The target, endoribonuclease YbeY from Rhodobacterales: MKQVEIIFEDDRWASINFEHMVTKVFNQTLDQLGYSKSDYFVSVLACNDKKMRKLNLTFRNKDASTNVLSWPSRDRLSSTEGGNPKPLEQQVDAELGDIALAYETCREEATQSKTNFTFHVQHLIVHGILHLLGYDHASDSDATLMEDLERQILGNLGVNAHNQL

The starting design, an 84-residue minibinder: MSEEEERRIIERAEGMDEEELERAIAELEERLRDLRERNPNARPYVYTGGESFGGENEEIQRLPRLLYRVERILIALRRRMRRA

Folding the sequences together gives this model.
């Protein structure tokens, strides 16, 4: 059974081995948090600014593009500042939710920050998956927890080592 | 909108043809527009790279997800039609 479903709405995503990249990120993120990857699923929409504008209008009532949108299948936020989100329960949490990425916005951001494009995309996917799991950055302590996890996961993926270019 | 109503709409959508799905999507879009006109400050449960939020209006939380879910069903149908 395939745990990562990719919906391609822009062919430019195929040129960077996107499905393999997302699968590696998904596996590493769940492994870091002690979850069995075979129990959970995520859907990723590999799209463009035009589609993202429509999604952003649907979800945020904003007619504008953005780099990433993610929406979880269930609310998993902790009621305690700086606390871990509610643990996943396979029976009710098998579908984590959805992530959408806009090619042009992601490409432009990587160019402007002089960051490798695939590194930038992997960071956004880790960020999106952590949000699906209930991590947030509403308070300083929540942000510290989430940022620490992002750093650990990206480090294990070897992404930070490539950022020196 | 309840979890049961959402589930029922998804189940029906899985049996629809392309024209029926397009009509269902348009109907959900209209519901979302009407809901937003009544609740101009409500924000759905969604994340970007820089925002967090919380909302208490369950329909504003469910309706965007439902709309996207029905759109995924249409996308899947169109892919099957191209293979046939």
């Amino acid at each position: 059974m395939k745990q990562v479903e990719i919906i391609f709405e822009d062919d430019r995503w195929a040129s960077i081995n996107f499905e393999h990249m997302v699968t590696k990120v998904f596996n590493q993120t769940l492994d870091q948090l002690g979850y069995s990857k075979s129990d959970y699923f995520v859907s990723v929409l590999a799209c463009n600014d035009k589609k993202m504008r429509k999604l952003n209008l649907t979800f945020r009532n904003k007619d504008a593009s953005t780099n990433v949108l993610s929406w979880p299948s269930r609310d998993r936020l902790s009621s305690t500042e700086g606390g871990n989100p509610k643990p996943l329960e396979q029976q009710v949490d098998a579908e984590l939710g959805d992530i959408a990425l806009a090619y042009e916005t992601c490409r432009e951001e990587a160019t402007q920050s002089k960051t490798n494009f695939t590194f930038h995309v992997q960071h956004l996917i880790v960020h999106g998956i952590l949000h699906l799991l209930g991590y947030d950055h509403a308070s300083d302590s929540d942000a510290t927890l989430m940022e620490d996890l992002e750093r650990q996961i990206l480090g294990n993926l070897g992404v930070n080592a490539h950022n020196q270019l | 909108m309840s979890e049961e109503e959402e589930r029922r709409i998804i189940e029906r959508a899985e049996g629809m043809d392309e024209e029926e799905l397009e009509r269902a999507i348009a109907e959900l879009e209209e519901r979302l527009r009407d809901l937003r006109e009544r609740n101009p400050n409500a924000r759905p449960y969604v994340y970007t790279g820089g925002e967090s939020f919380g909302g208490e209006n369950e329909e504003i939380q469910r309706l965007p997800r439902l709309l996207y879910r029905v759109e995924r069903i249409l996308i899947a149908l169109r892919r099957r039609m191209r293979r046939a």

The site centred on a hydrophobic patch formed by the target's Leu45, Leu55, Phe59 and Trp71, bordered by its acidic Glu5, Glu95 and Asp98. The binder's third helix covered this patch, and its second helix reached target Thr58. The long loop between those helices paired with the target strand at Ser70 and ran past target His127 and His131.

None of these binders was made or assayed, so all structures and binding effects are predictions. Each round edited the best design so far, called the reference, beginning with the starting design.

## Round 1: Arg7Tyr

For Arg7Tyr, the model expected binding to hold, and the reference stayed. Neither side chain at this first-helix position made a lasting contact with the target.

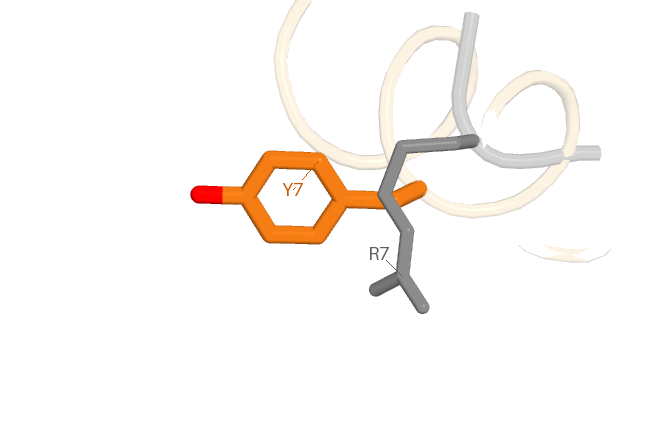
Arg7Tyr, with the old side chain gray and the new one orange; target residues, otherwise blue, are too distant to appear. Here and below, any dashes link polar atoms that lie close in one sampled model; the text follows the consensus of the predictions, so the two can differ.

## Round 2: Arg36Leu

Where Arg36Leu was made, predicted affinity slipped, and the edit was dropped. From the second helix, arginine had hydrogen-bonded to the backbone of target Leu57 and Thr58 and rested against Asn61. A leucine side chain cannot donate hydrogen bonds, which may be why the variant could not be placed reliably.

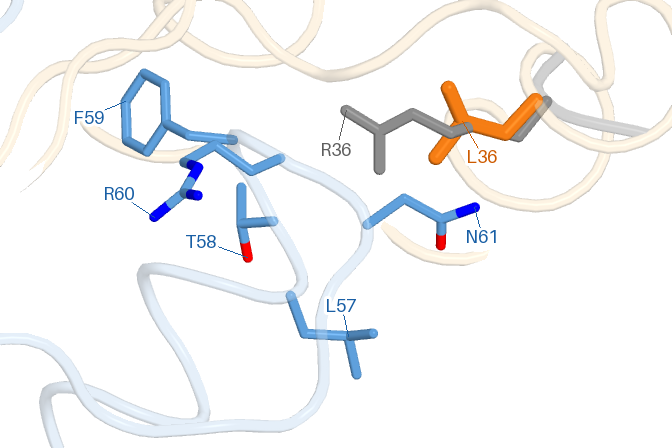
Arg36Leu, with the variant laid onto the earlier pose, beside target Leu57, Thr58 and Asn61.

## Round 3: Leu32Met/Tyr45Lys/Arg65Leu/Glu71Arg

The modelled interaction of Leu32Met/Tyr45Lys/Arg65Leu/Glu71Arg lost much strength against the reference, which was retained. Binder Leu32 had touched target Thr58, while Tyr45 lay against target Pro72, Asp75 and Leu77, and Arg65 met target Trp71 and Ser73. Binder Glu71 had formed a salt bridge with target Lys51, which arginine might repel. The variant had no dependable pose, and no single edit could be blamed.

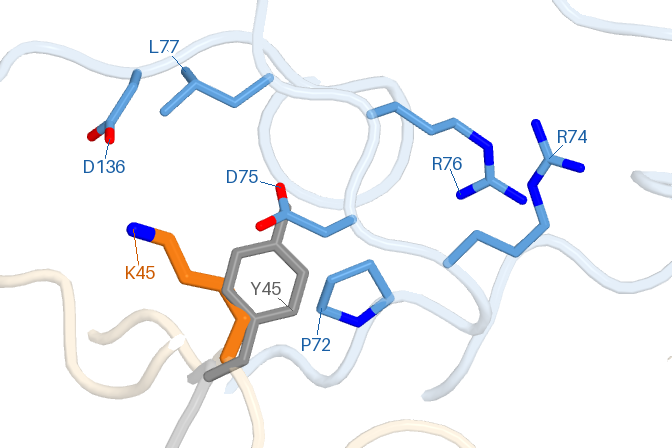
Tyr45Lys beside target Pro72, Asp75 and Leu77.

## Round 4: Gly49Thr/Gly50Thr/Tyr68Phe/Glu71Met

Between Gly49Thr/Gly50Thr/Tyr68Phe/Glu71Met and the reference, the predicted advantage went to the variant, which became the new reference. In the loop, Gly49 had bonded through its backbone to target His127; threonine packed there instead and hydrogen-bonded to target Asn67. Position 50 still only grazed target His137.

On the third helix, Phe68 kept tyrosine's contacts with the hydrophobic patch, and Met71 traded the bridge to target Lys51 for packing against Phe59. More nonpolar cover plausibly suited this patch, although the edits were not tested separately.

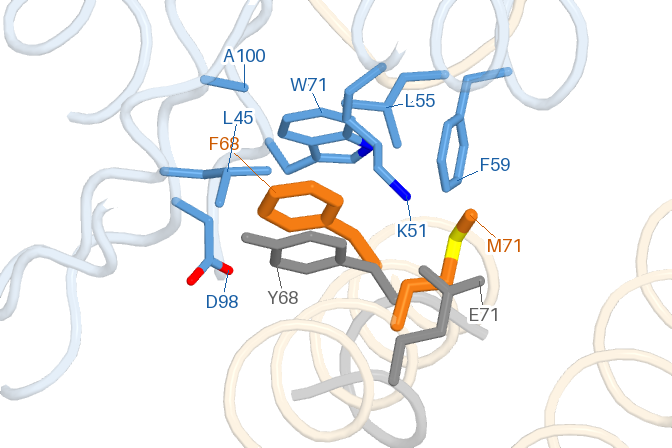
Tyr68Phe and Glu71Met among target Leu45, Lys51, Leu55, Phe59 and Trp71.

## Round 5: Thr48Tyr/Thr49Leu/Ile75Lys

In predicted binding, Thr48Tyr/Thr49Leu/Ile75Lys was far inferior to the reference and was discarded. The loop threonines had fitted against target Arg60, Asn67, His127 and His131, and binder Ile75 against target Glu9, Leu45 and Lys51. No trustworthy pose emerged. Larger residues may have crowded the loop, or the new lysine may have been unwelcome beside target Leu45 and Lys51.

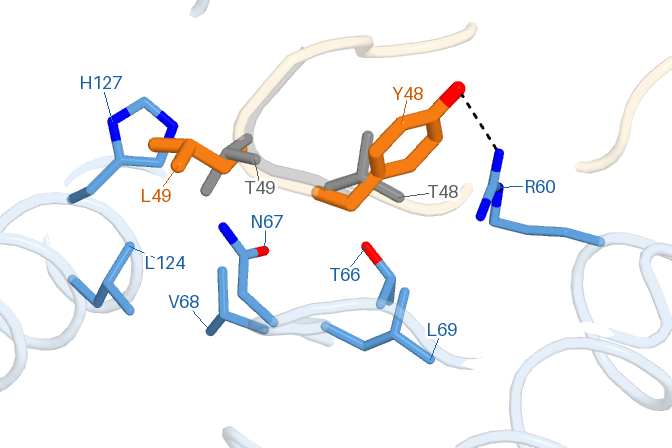
Thr48Tyr and Thr49Leu near target Arg60, Asn67 and His127.

## Round 6: Pro44Leu/Tyr47Arg/Thr49Asn/Glu51Lys

With Pro44Leu/Tyr47Arg/Thr49Asn/Glu51Lys, the target was expected to be held far more weakly, so these loop edits were rejected. Leu44, like proline, only brushed target Phe59. Arg47 kept the backbone pairing with target Ser70 but lost tyrosine's contact with Asp136. Asn49 lost the hydrogen bond to target Asn67, and Lys51 forfeited glutamate's salt bridges to target Arg60 and Lys62. Any of these losses could have contributed.

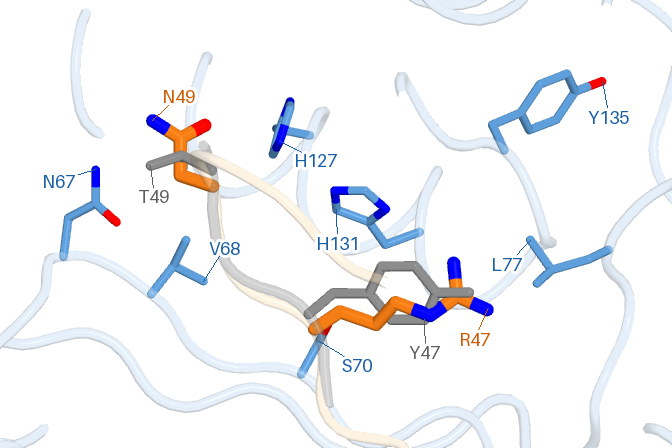
Tyr47Arg and Thr49Asn with target Asn67, Ser70, His127 and His131.

## Round 7: Tyr45Ala

For Tyr45Ala, the model expected binding to rise, and the variant became the reference. The loop tyrosine had leaned on target Pro72 and hydrogen-bonded to the backbone of Arg74 and Asp75, whereas alanine scarcely reached target Trp71. Binder Arg72 gained contact with target Ser43, but Val46 lost target Phe59 and Thr49 lost its bond to target Asn67. The contacts did not explain the improvement.

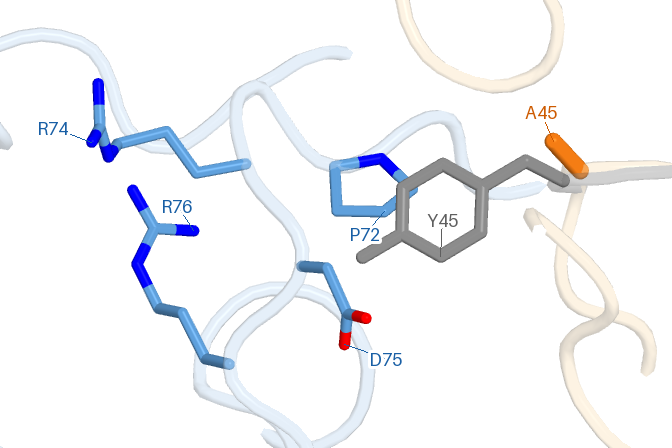
Tyr45Ala beside target Pro72, Arg74 and Asp75.

## Round 8: Arg36His/Tyr47Arg/Ile75Thr

Where Arg36His/Tyr47Arg/Ile75Thr was introduced, computed affinity fell sharply, and the reference stood. His36 lost arginine's bond to the backbone of target Thr58, and Arg47 again gave up target Asp136. Thr75 hydrogen-bonded to target Glu9 but left Leu45 and Lys51. Given Round 2, removing Arg36 was a likely contributor.

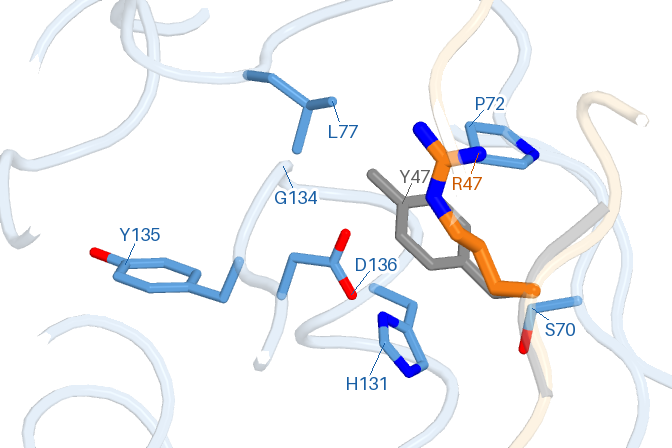
Tyr47Arg among target Ser70, Pro72, His131 and Asp136.

## Round 9: Thr48Gly/Pro64Ala/Arg65Tyr/Arg79Gln

The modelled interaction of Thr48Gly/Pro64Ala/Arg65Tyr/Arg79Gln roughly kept the strength of the reference and did not replace it. Gly48 lost packing against target Arg60, but its backbone bonded to His127 as well as His131. Ala64 stayed on target Phe59, and Tyr65 added target Gly97 to the existing Ser73 contact. Gln79 kept the bond to the backbone of target Phe8 but lost the bridge to Asp11. Gains and losses may have cancelled.

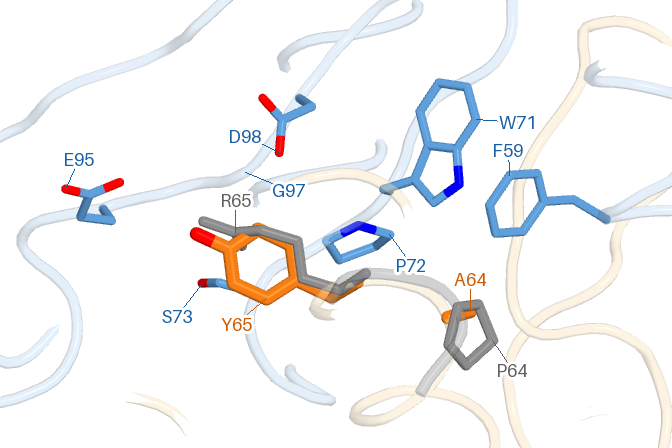
Arg65Tyr and Pro64Ala near target Phe59, Ser73 and Gly97.

## Round 10: Arg62Lys/Phe68Tyr/Arg69Lys/Arg79Leu

Arg62Lys/Phe68Tyr/Arg69Lys/Arg79Leu against the reference was a predicted tie, and these third-helix edits were not kept. Position 62 had no stable contact either way. Tyr68 covered the target's hydrophobic patch except Leu45, and Lys69 preserved the salt bridge to target Glu95. Leu79 exchanged target Phe8 and Asp11 for packing against Glu9, while binder Arg83 took over the bond to the Phe8 backbone, perhaps compensating.

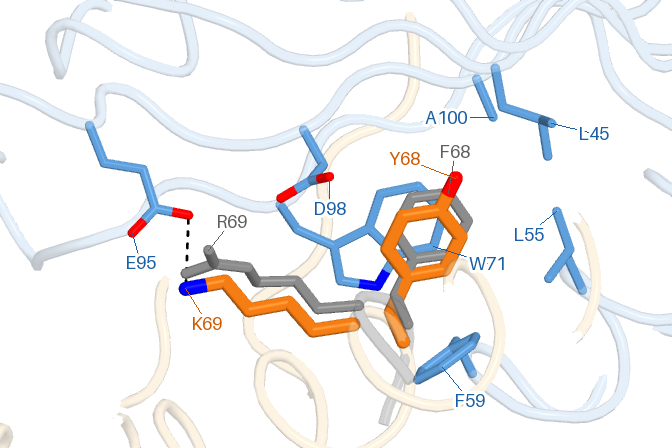
Phe68Tyr and Arg69Lys with target Leu55, Phe59, Trp71 and Glu95.

## Round 11: Tyr47Phe/Arg65Glu/Met71Phe/Arg79Leu

In computed binding, Tyr47Phe/Arg65Glu/Met71Phe/Arg79Leu was far inferior to the reference and was set aside. Phe47, lacking the hydroxyl, still paired with target Ser70 but lost Asp136. Glu65 brought a negative charge close to target Asp98, a plausible source of repulsion. Binder residue 71 shifted from target Phe59 to Lys54, and Leu79 lost arginine's polar links to target Phe8 and Asp11.

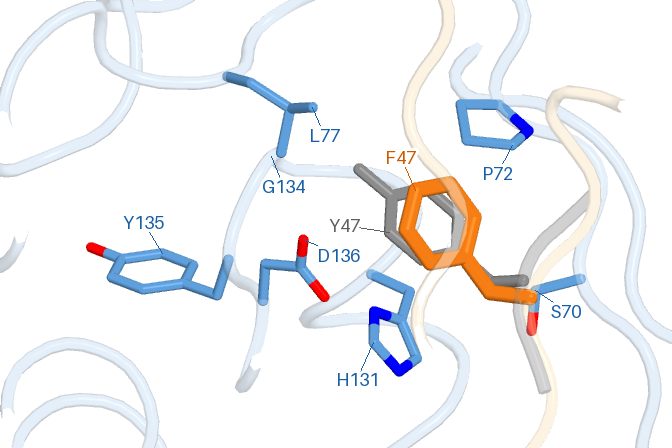
Tyr47Phe beside target Ser70, Pro72, His131 and Asp136.

## Round 12: Tyr47Asp/Thr48Val/Phe53Tyr/Arg65Gln

With Tyr47Asp/Thr48Val/Phe53Tyr/Arg65Gln, the predicted hold on the target was much weaker, and the reference remained. Asp47 hydrogen-bonded to target His131 but lost Pro72 and Asp136. Val48 lost the backbone bond to target His131, and Tyr53 merely skimmed target Leu77, where phenylalanine had engaged Pro72, Leu77 and Asp136. Gln65 gained hydrogen bonds to target Trp71 and Asp98, apparently too little to offset the altered loop.

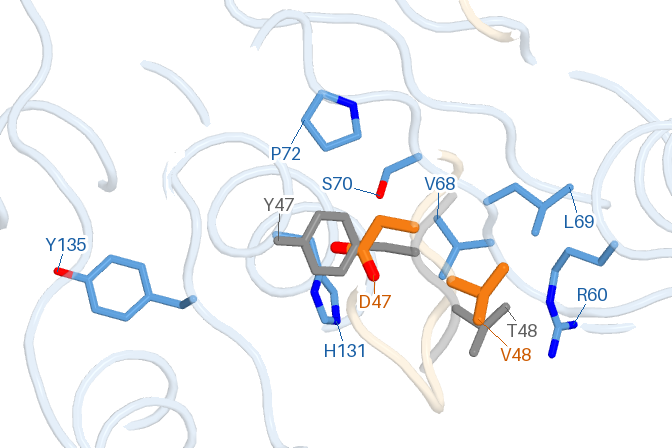
Tyr47Asp and Thr48Val near target Arg60, Ser70, Pro72 and His131.

## Round 13: Leu32Tyr/Ala45Lys/Arg79Lys

For Leu32Tyr/Ala45Lys/Arg79Lys, the model expected binding to fall, and the edits were dropped. Tyr32 remained on target Phe59, Lys79 kept the polar links to target Phe8 and Asp11, and Lys45 added a salt bridge to target Asp75. However, binder Pro44, Tyr47 and Phe53 lost packing against target Arg60, Asp136 and Pro72, respectively. The new bridge may have come at the expense of the surrounding loop's fit.

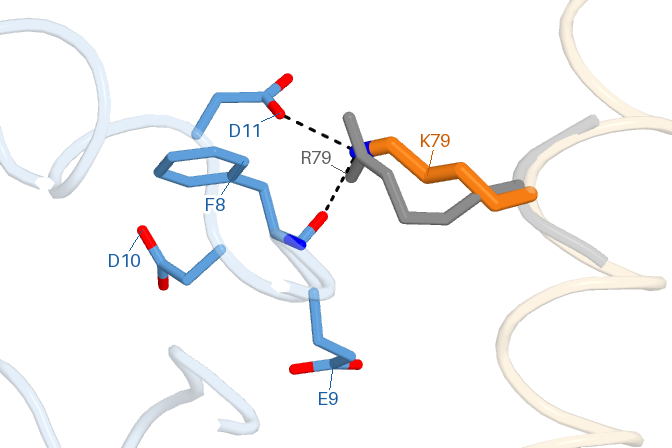
Arg79Lys beside target Phe8, Glu9 and Asp11.

## Round 14: Glu51Pro/Pro64Ala/Arg65Tyr

Where Glu51Pro/Pro64Ala/Arg65Tyr was made, predicted affinity climbed, giving a new reference. Pro51 replaced a salt bridge to target Arg60 with packing against His137. Ala64 stayed on target Phe59, while Tyr65 kept target Ser73, added Gly97 and hydrogen-bonded to Glu95. Binder Thr48 also gained hydrogen bonds to target Thr66 and Asn67.

Proline restricts the backbone and may have steadied the loop. Round 9 had included the same edits at 64 and 65, but with different companions, so the comparison did not isolate Pro51.

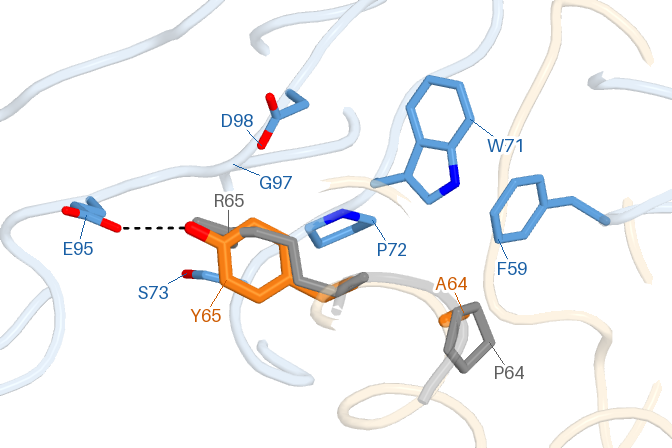
Arg65Tyr and Pro64Ala with target Phe59, Ser73, Glu95 and Gly97.

## Round 15: Arg36Glu

The computed interaction of Arg36Glu lost a great deal of strength, and the reference was kept. Arginine had lain against target Phe59 and hydrogen-bonded to the backbone of Thr58 and Phe59. Glutamate made no persistent contact, probably because it cannot donate to backbone carbonyls. Binder Val46 and Arg72 also lost target Arg60 and Ser43, respectively, suggesting a wider disturbance.

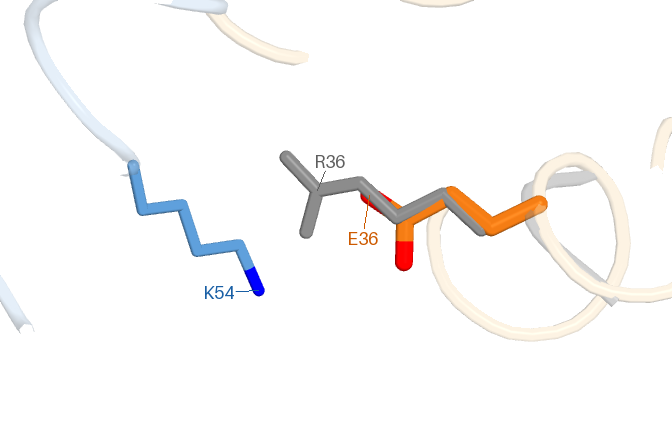
Arg36Glu, with the old binder laid onto the new pose, near target Lys54.

## Round 16: Phe53Leu/Leu67Arg/Arg69Glu

Between Phe53Leu/Leu67Arg/Arg69Glu and the reference, the reference held a large predicted advantage and stayed. Binder Phe53 had touched target Ala138, Leu67 had covered target Phe59, and Arg69 had bridged to target Glu95. The variant found no reliable placement. A charge on the hydrophobic patch and an acid facing another acid were both plausible causes.

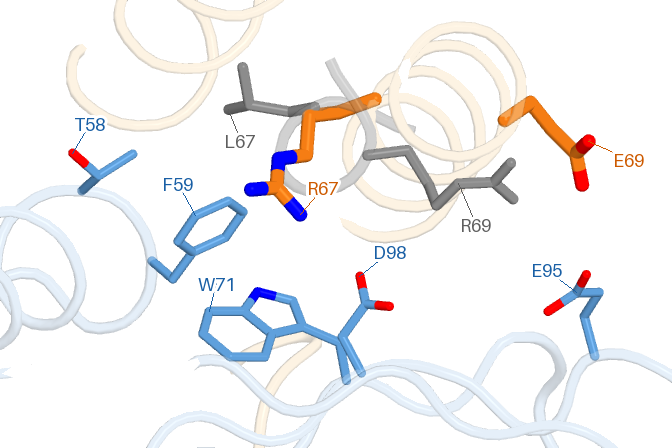
Leu67Arg and Arg69Glu near target Phe59, Glu95 and Asp98.

## Round 17: Glu37Arg

In modelled binding, Glu37Arg was on par with the reference and was not carried forward. Although next to binder Arg36, this position made no sustained target contact with either side chain, which presumably made the charge reversal harmless.

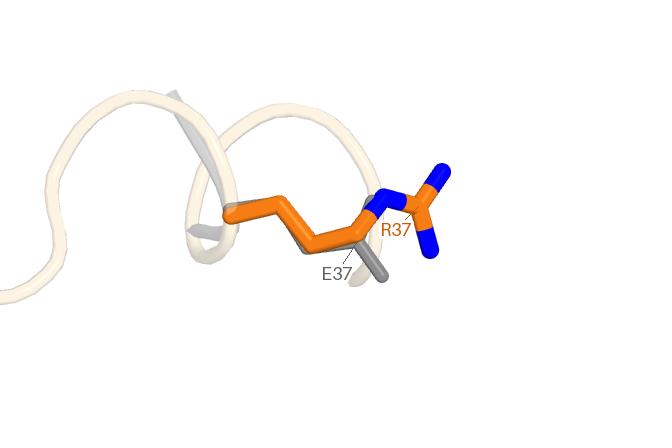
Glu37Arg, with no target residue near enough to be drawn.

## Round 18: Thr48Arg

With Thr48Arg, the target was predicted to be held far more weakly, and the edit was rejected. Threonine had rested against target Arg60 and hydrogen-bonded to Thr66, Asn67 and Val68, while its backbone bonded to target His127 and His131. Arginine sustained none of this, and binder Thr49 lost target Asn67 too. The long, positive side chain probably fitted poorly beside target Arg60.

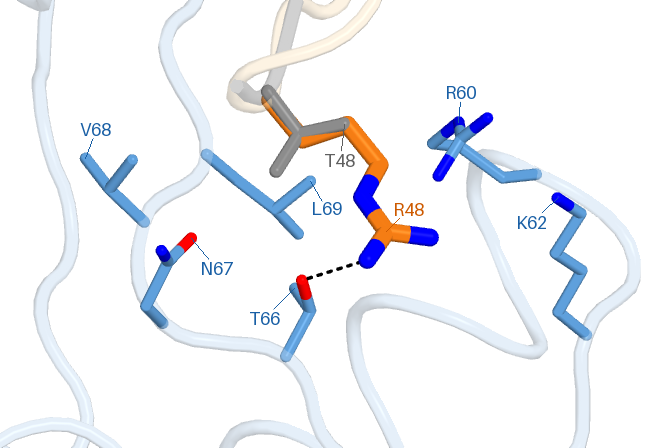
Thr48Arg among target Arg60, Thr66, Asn67 and Val68.

## The final design

The best design came from Round 14 and was predicted to bind far better than the start. It carried Tyr45Ala/Gly49Thr/Gly50Thr/Glu51Pro/Pro64Ala/Arg65Tyr/Tyr68Phe/Glu71Met.

Its sequence: MSEEEERRIIERAEGMDEEELERAIAELEERLRDLRERNPNARPAVYTTTPSFGGENEEIQRLAYLLFRVMRILIALRRRMRRA

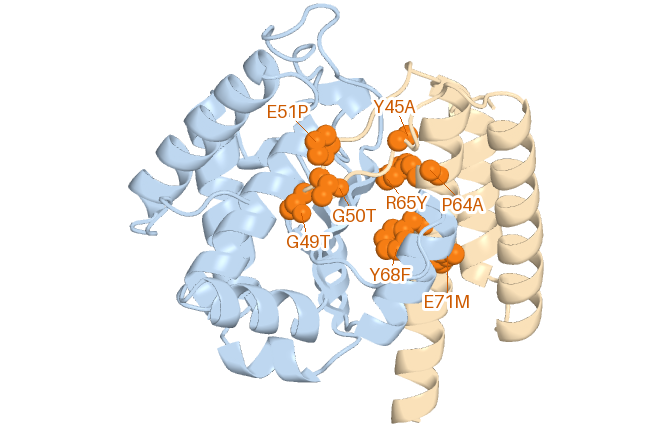
The final complex, with the target pale blue, the binder pale orange and the side chains that differ from the start as orange spheres.

## What the target wants

The predictions favored nonpolar cover for the patch around target Phe59, supplied by binder Leu32, Val46, Ala64, Leu67, Met71, Ile75 and an aromatic ring at 68. At the target's acidic border they favored positive residues at binder 69 and 72, although 72 was never varied, and accommodated tyrosine at 65.

In the binder's loop they favored Tyr47 paired with target Ser70, small polar threonines at 48 and 49, and alanine at 45, with Pro51 part of a successful combination. On the second helix they favored Arg36, donating hydrogen bonds to the target backbone.

The clearest things to avoid, each shown by single edits, were replacing binder Arg36 and placing arginine at 48. Combined edits also cautioned against replacing Tyr47, putting acids at 65 or 69, and charging the nonpolar positions 67 and 75.